Editing a helical minibinder against a nonstructural protein

A proline set within a strand, between a valine and a cysteine, was the most distinctive residue of the site examined here. The site belonged to a target known as Nonstructural protein, whose sequence may represent only one domain.

The target sequence was: MINEIYAIYDQATKAFVQFVPCMNERVANMTFEKLFKDKRLNVPMLYDYPNTFDVYCLGTFDDNTGIFENLPQHLLLLNFGSFAD

The starting design, a minibinder of 92 residues, was: SEEAKEIKKQIKNIEKIMESVKEAADVVKDFIQDVEEELEEAKEEEGEDSEEVKELKELLEVLREQYKADHKMLKPLNARLDALEDELAELQ

Computed backbone of the complex, before any changes:
Amino acid sequence: MINEIYAIYDQATKAFVQFVPCMNERVANMTFEKLFKDKRLNVPMLYDYPNTFDVYCLGTFDDNTGIFENLPQHLLLLNFGSFAD
Amino acid sequence: SEEAKEIKKQIKNIEKIMESVKEAADVVKDFIQDVEEELEEAKEEEGEDSEEVKELKELLEVLREQYKADHKMLKPLNARLDALEDELAELQ
Repeated sequence: MINEIYAIYDQATKAFVQFVPCMNERVANMTFEKLFKDKRLNVPMLYDYPNTFDVYCLGTFDDNTGIFENLPQHLLLLNFGSFAD
Repeated sequence: SEEAKEIKKQIKNIEKIMESVKEAADVVKDFIQDVEEELEEAKEEEGEDSEEVKELKELLEVLREQYKADHKMLKPLNARLDALEDELAELQ
């Protein structure tokens, strides 16, 4: 099975934190919303400044071959500011 | 040596990736538990043949598949970590 690899991007530090493998975009959206609303992300600044944190799809992982493939360009999934209502 | 130093860096990076995958799997597990509770409530309130029960069963199947994929992902990462630790031991 091909897993998509998502990661949280901190715009202020220009660094990726916490990877989340998801089989598709639907699972990714559900997972990050739950992580945010349940306050399970170990990134305190995210809850103070959610607009400065994004989620990108970085690439794929094939769990049959063990091969990671990077996307030539990371694809924006969401910004945590969208959950802050 | 510089070779040993590079191997230690790779070990540390793989350990961080594995920790992130385990944390993600824990979130999926908690979500499965929440959906299981919602499913039992829906069975009692709407009946086992209701549309809500069908939708919750489909969601639960997706989440369980994701949980299995998370654990399957750890296997090659562990194998890579073991190989690096063996290389490091040969240098030291």

All structures were computed, and every verdict on binding was a prediction drawn from a modelled interface rather than a measurement. A script chose the edits, always to the binder, and each candidate was built from and compared with the current lead. That role first fell to the starting design, which could not be placed reliably on the target.

With p.Asp49Glu, in the binder's loop, binding was predicted to be comparable. The edit lengthened an acidic side chain while keeping its charge. Neither version had a dependable placement on the target, and the edit was not kept.

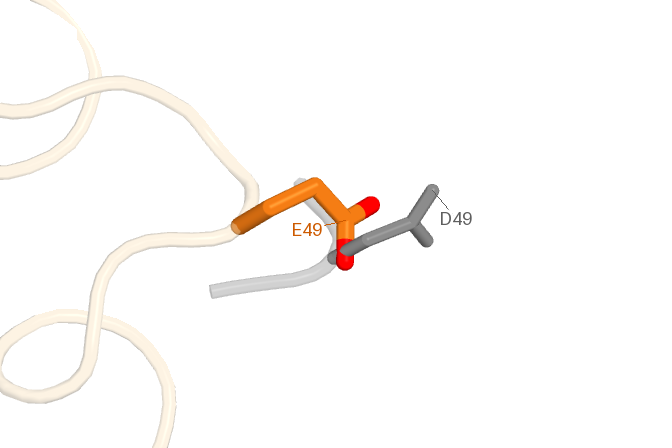
The p.Asp49Glu edit, with no target residue near enough to draw; close-ups show the old side chain in gray, the new one in orange and target residues in blue. Throughout, dashed lines are the polar contacts of just the one model drawn; a bond that most other predictions lack is treated as absent in the text.

The candidate combining p.Ala24Arg in the first helix with p.Glu65Ile in the second was judged worse in modelled binding. A small side chain became long and positive, and an acidic one became hydrophobic. Without a reliable complex, the loss could not be traced to either edit, and both were discarded.

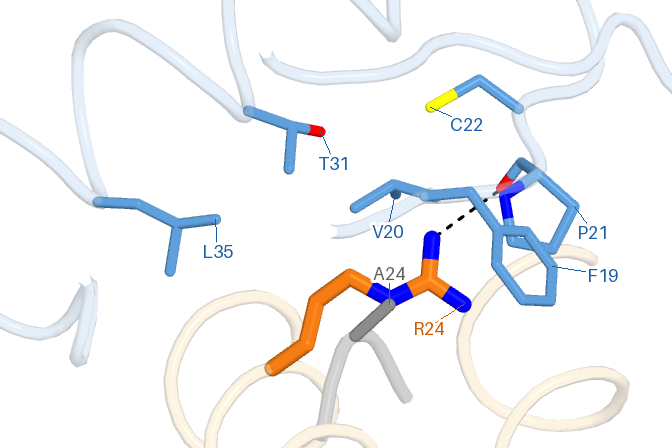
The p.Ala24Arg edit, with target Phe19, Val20, Pro21, Cys22, Thr31 and Leu35.

Following p.Glu52Arg, the complex was predicted to be about equally stable. This charge reversal in the second helix left the binder's placement unresolved, and the starting design remained the current lead.

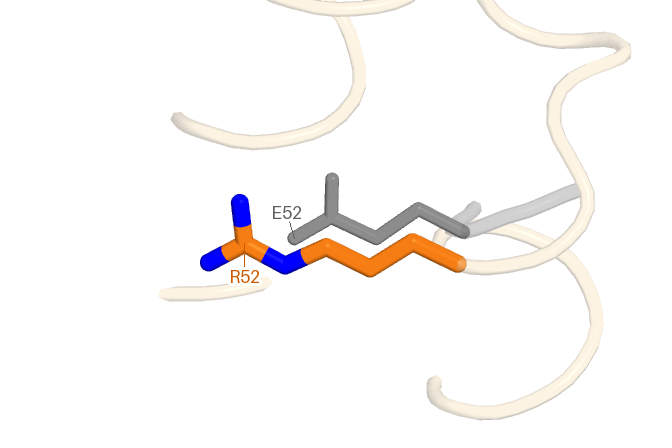
The p.Glu52Arg edit, with the old binder overlaid on the new pose and no target residue near enough to draw.

Carrying p.Asp26Ser, the binder was essentially unchanged in predicted binding. Exchanging a first-helix carboxylate for a small hydroxyl group yielded no trustworthy contacts to interpret, and the edit was set aside.

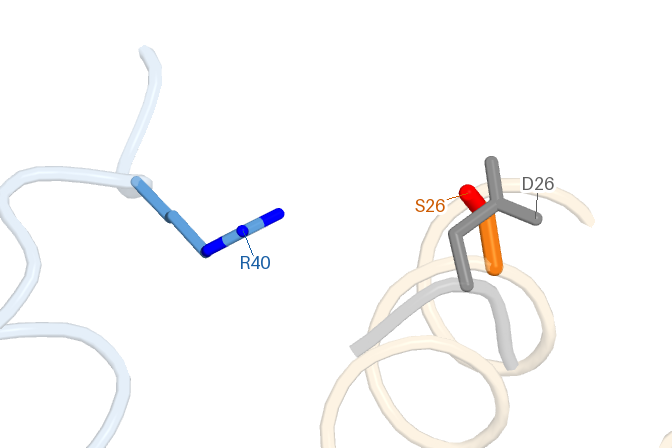
The p.Asp26Ser edit, with target Arg40.

For p.Val62Arg, the prediction was worse binding. A compact hydrophobic residue in the second helix gave way to a long, charged one, which may have been harder to accommodate. No reliable contacts were available to confirm this, and valine was retained.

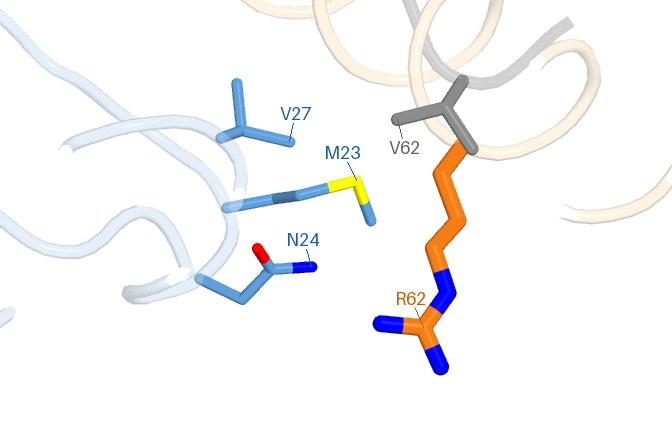
The p.Val62Arg edit, with target Met23, Asn24 and Val27.

The modelled interaction of the p.Lys72Tyr candidate lost strength against the current lead. The edit replaced a flexible positive side chain in the second helix with a neutral aromatic ring. Both complexes were too uncertain to show why this mattered, and lysine stayed.

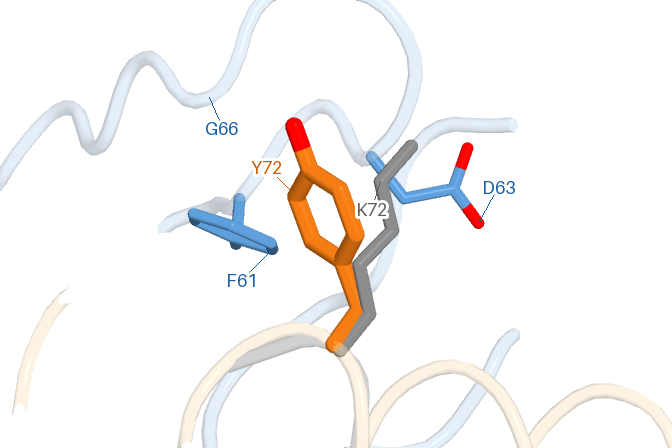
The p.Lys72Tyr edit, with target Phe61, Asp63 and Gly66 and the old binder overlaid on the new pose.

When p.Ala24Val and p.Glu65Gln were made together, expected binding was comparable. Contacts could nevertheless be assigned: binder Val24 lay against target Val20 and Thr31, and binder Gln65 against target Met23. These milder substitutions were tolerated where the arginine and isoleucine pair had not been, but neither was carried forward.

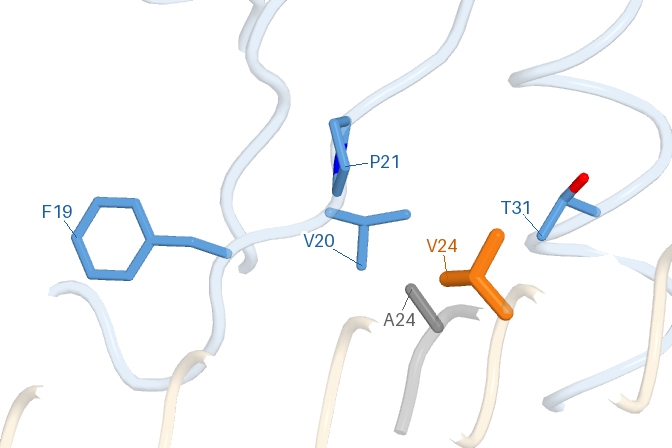
The p.Ala24Val edit, with target Phe19, Val20, Pro21 and Thr31.

The candidate with p.Asp26Glu and p.Lys72Arg was judged equivalent in modelled binding. Both edits preserved charge. Binder Glu26 only grazed target Arg40, whereas binder Arg72 rested against target Asp63 and formed a salt bridge with it. That pairing suggested, in hindsight, that tyrosine had removed a useful positive charge. The current lead stood.

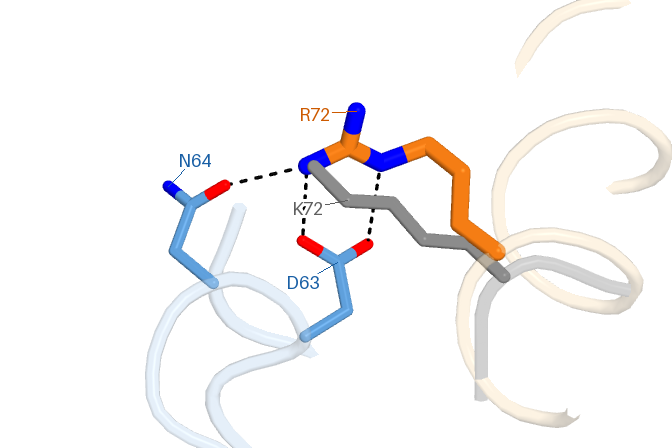
The p.Lys72Arg edit, with target Asp63 and Asn64.

After p.Met73Val, the predicted stability of the complex was much the same. The second helix received a shorter, branched hydrophobic residue, but neither version docked convincingly, so little could be learned about the fit. Methionine was retained.

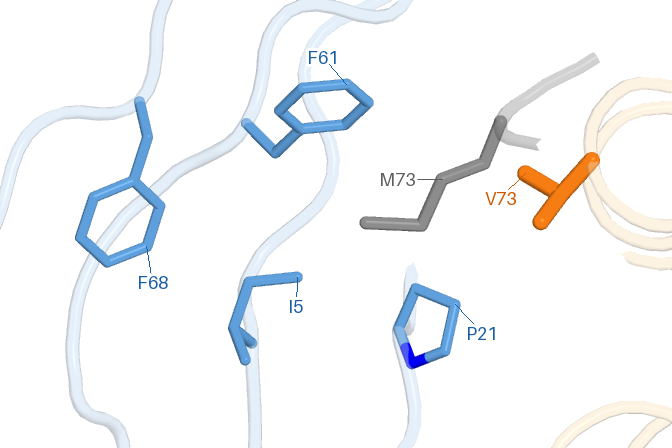
The p.Met73Val edit, with target Ile5, Pro21, Phe61 and Phe68.

Bearing p.Val27Ile and p.Asp49Glu, the binder was about unchanged in expected binding. The candidate had an interpretable pose, in which Ile27 of the first helix made a hydrophobic contact with target Leu35, while Glu49 in the binder's loop found no consistent partner. Both edits were dropped.

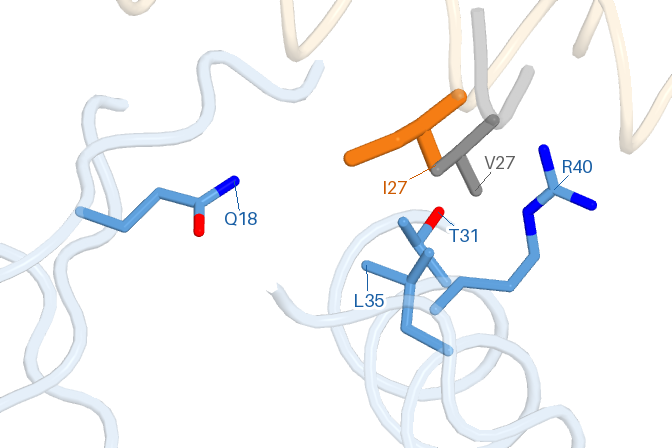
The p.Val27Ile edit, with target Gln18, Thr31, Leu35 and Arg40.

For p.Leu77Ala, the forecast was no real change in binding. Most of a hydrophobic side chain was removed from the second helix, but with both placements uncertain, this did not establish that leucine was dispensable. The starting design remained the current lead.

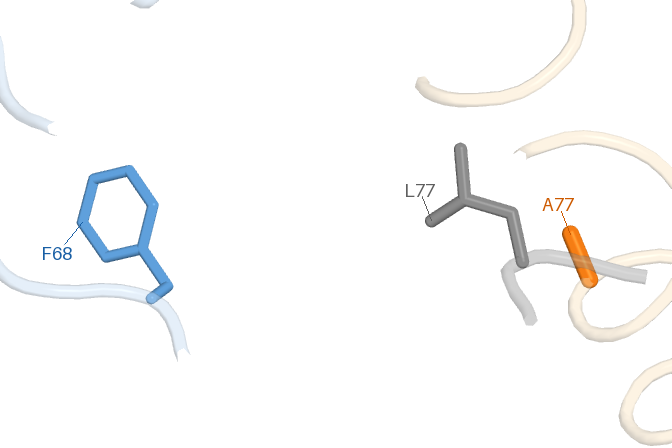
The p.Leu77Ala edit, with target Phe68.

The modelled interaction of the p.Asp30Glu candidate gained strength over the current lead. The binder now had a credible placement, with Glu30 of its first helix forming a salt bridge to target Arg40, although it also approached the like charge of target Asp38. Since aspartate and glutamate carry the same charge, the extra reach probably accounted for the gain. This candidate became the current lead.

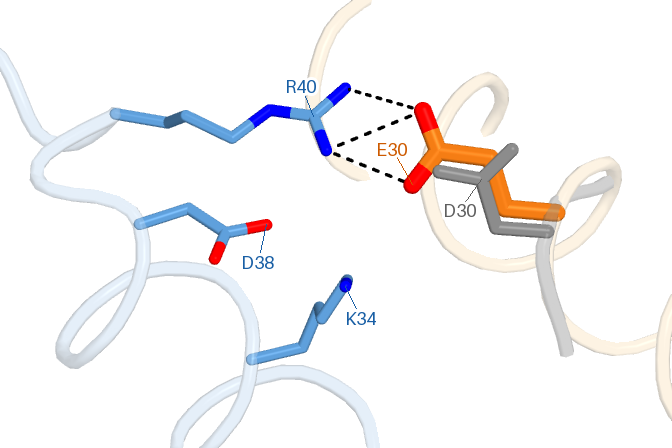
The p.Asp30Glu edit, with target Lys34, Asp38 and Arg40 and the old binder overlaid on the new pose.

With p.Leu59Asn, binding was likely to be comparable. Leucine in the binder's second helix had rested against target Arg26 and Met30; asparagine kept the methionine contact and hydrogen-bonded to the arginine. Elsewhere, binder Ser20 met target Phe19, binder Asp34 paired with target Lys34 while nearing target Asp38, and binder Val27 lost contact with that lysine. The gains and losses apparently balanced, and the edit was not adopted.

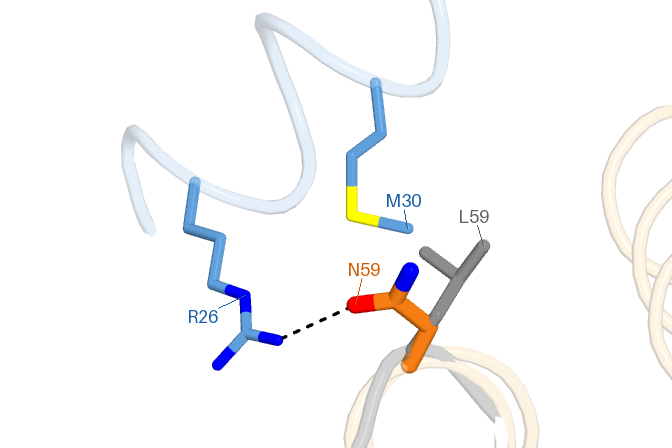
The p.Leu59Asn edit, with target Arg26 and Met30 and the old binder overlaid on the new pose.

The candidate combining p.Glu23Phe and p.Ala69Ser was judged better in predicted binding. In the first helix, Glu23 had formed a salt bridge with target Arg40, whereas Phe23 nestled among target Gln18, Leu35, Arg40 and Leu41. In the second, Ala69 had touched target Met1, whereas Ser69 hydrogen-bonded to target Asn3 and Asp63. Binder Ser20 and Ala24 also gained contacts with target Phe19 and Pro21, respectively. A ring suited the leucines and a hydroxyl suited the polar pair, so either edit could have helped. Both entered the current lead.

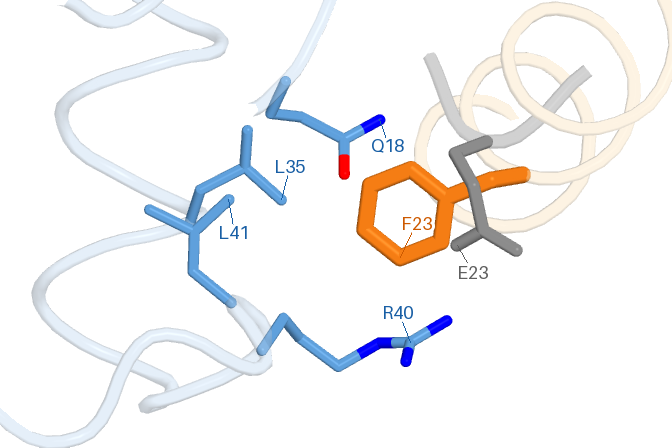
The p.Glu23Phe edit, with target Gln18, Leu35, Arg40 and Leu41 and the old binder overlaid on the new pose.

Following p.Phe31Leu, the complex was predicted to be more stable. Both side chains lay against target Met30 and Lys34 from the binder's first helix. Binder Leu59 gained a contact with target Arg26, while binder Arg80 lost a hydrogen bond to the backbone of target Gly66. The smaller leucine may have fitted the target helix more comfortably, although the contacts alone did not explain the gain. The edit was carried forward.

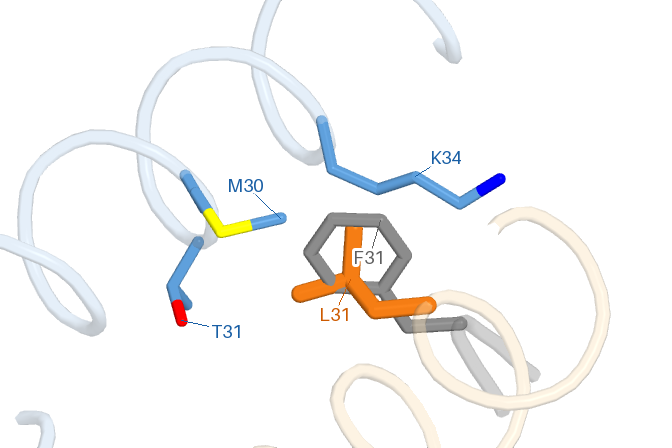
The p.Phe31Leu edit, with target Met30, Thr31 and Lys34.

Carrying p.Phe23Val, the binder was impaired in predicted binding. Phenylalanine had pressed against target Leu35, Arg40 and Leu41, but valine merely brushed the first two. Binder Val27 and Gln66 picked up contacts, while binder Ser20, Ala24 and Pro76 lost theirs with target Phe19, Pro21 and Phe61, respectively. Hydrophobic character alone thus seemed insufficient, and the position apparently needed the size of the ring. Phenylalanine was retained.

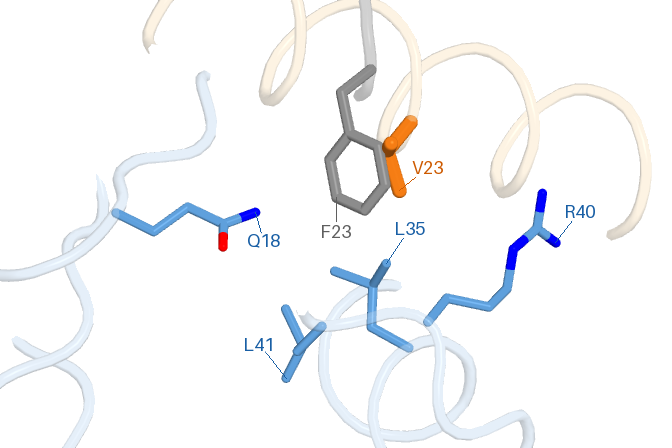
The p.Phe23Val edit, with target Gln18, Leu35, Arg40 and Leu41.

For p.Ile17Phe with p.Ser20Ala, both in the first helix, the prediction was far better binding. Binder Ile17 had made no lasting contact, whereas Phe17 reached a hydrophobic cluster of target Ile5, Pro21, Phe61 and Phe68. Binder Ala20 still lay against target Phe19 but gave up the serine's hydrogen bonds to that residue's backbone and to target Gln18. Binder Val27 also met target Thr31. Burial of the new ring was a plausible explanation, though the edits were not tested separately. Both joined the current lead.

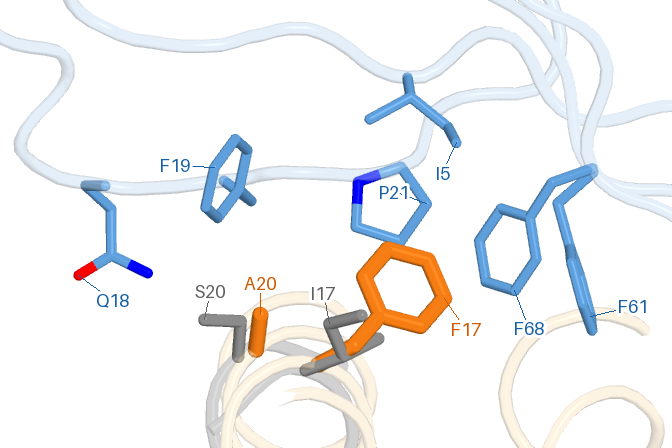
The p.Ile17Phe and p.Ser20Ala edits, with target Ile5, Gln18, Phe19, Pro21, Phe61 and Phe68.

The modelled interaction of the candidate with p.Glu30Gln and p.Pro76Lys lost a great deal of strength. Binder Glu30 had touched target Lys34 and bridged to target Arg40; neutral glutamine only skimmed both, though it ended the like-charge approach to target Asp38. In the second helix, Pro76 had rested on target Phe61 and Gly66, whereas lysine turned to target Asp63 and hydrogen-bonded to its backbone. Binder Leu77 also lost target Phe61 and Phe68. New contacts, including a salt bridge from binder Asp26 to target Arg40, evidently did not compensate. Either edit could have been responsible, and neither was kept.

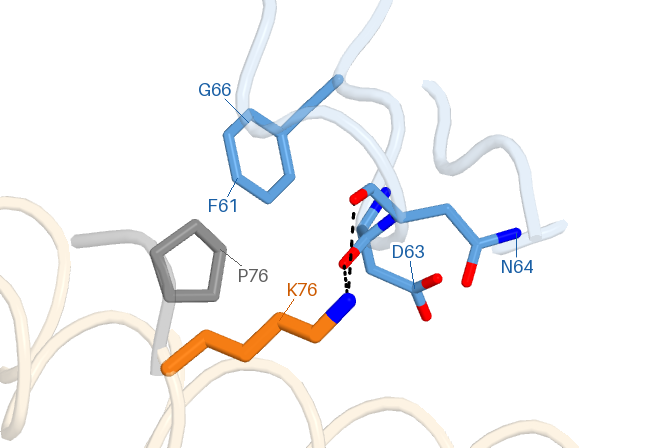
The p.Pro76Lys edit, with target Phe61, Asp63, Asn64 and Gly66.

The best design overall therefore carried p.Ile17Phe, p.Ser20Ala, p.Glu23Phe, p.Asp30Glu, p.Phe31Leu and p.Ala69Ser. Its predicted binding was far better than that of the starting design, and its interface was modelled with confidence.

The final sequence was: SEEAKEIKKQIKNIEKFMEAVKFAADVVKELIQDVEEELEEAKEEEGEDSEEVKELKELLEVLREQYKSDHKMLKPLNARLDALEDELAELQ

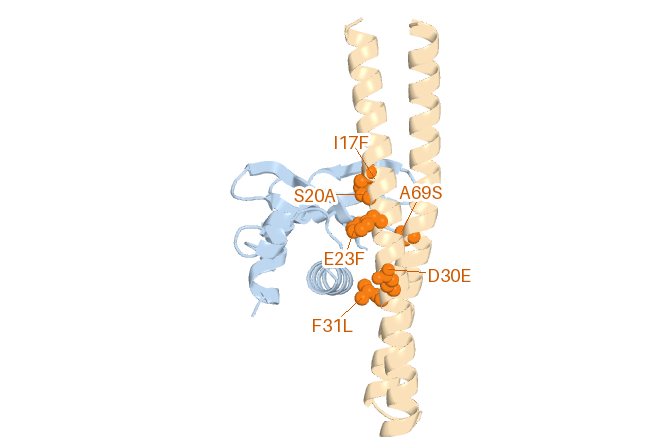
The whole final complex, with the target in pale blue, the binder in pale orange and side chains differing from the start as orange spheres.

Taken together, the predictions favored a binder that covered the target's hydrophobic patches with side chains of suitable size. Binder Phe17, Met73, Pro76 and Leu77 shared the cluster around target Pro21, Phe61 and Phe68, while a large ring at binder position 23 covered target Leu35 and Leu41. Alanines at binder positions 20 and 24 sat against the strand bearing target Phe19 and Pro21. Along the target helix, the models favored aliphatic residues at binder positions 27, 31 and 63, with leucine preferred to phenylalanine at 31. Binder position 59 tolerated either leucine or asparagine.

Around these patches, the favored design supplied matching polar groups. Binder Glu30 reached target Arg40, and binder Asp34 paired with target Lys34. Binder Gln66 and Ser69 hydrogen-bonded to target Asn3, while binder Ser69 and Lys72 engaged target Asp63. Several of these residues were never varied, so their support came from the modelled contacts alone.

The predictions argued against shrinking binder Phe23 to valine and, from less certain poses, against tyrosine at binder position 72 or arginine at 62, where valine finally lay against target Met23. They also disfavored arginine at binder position 24 combined with isoleucine at 65 and, most strongly, neutralizing binder Glu30 while replacing Pro76 with lysine.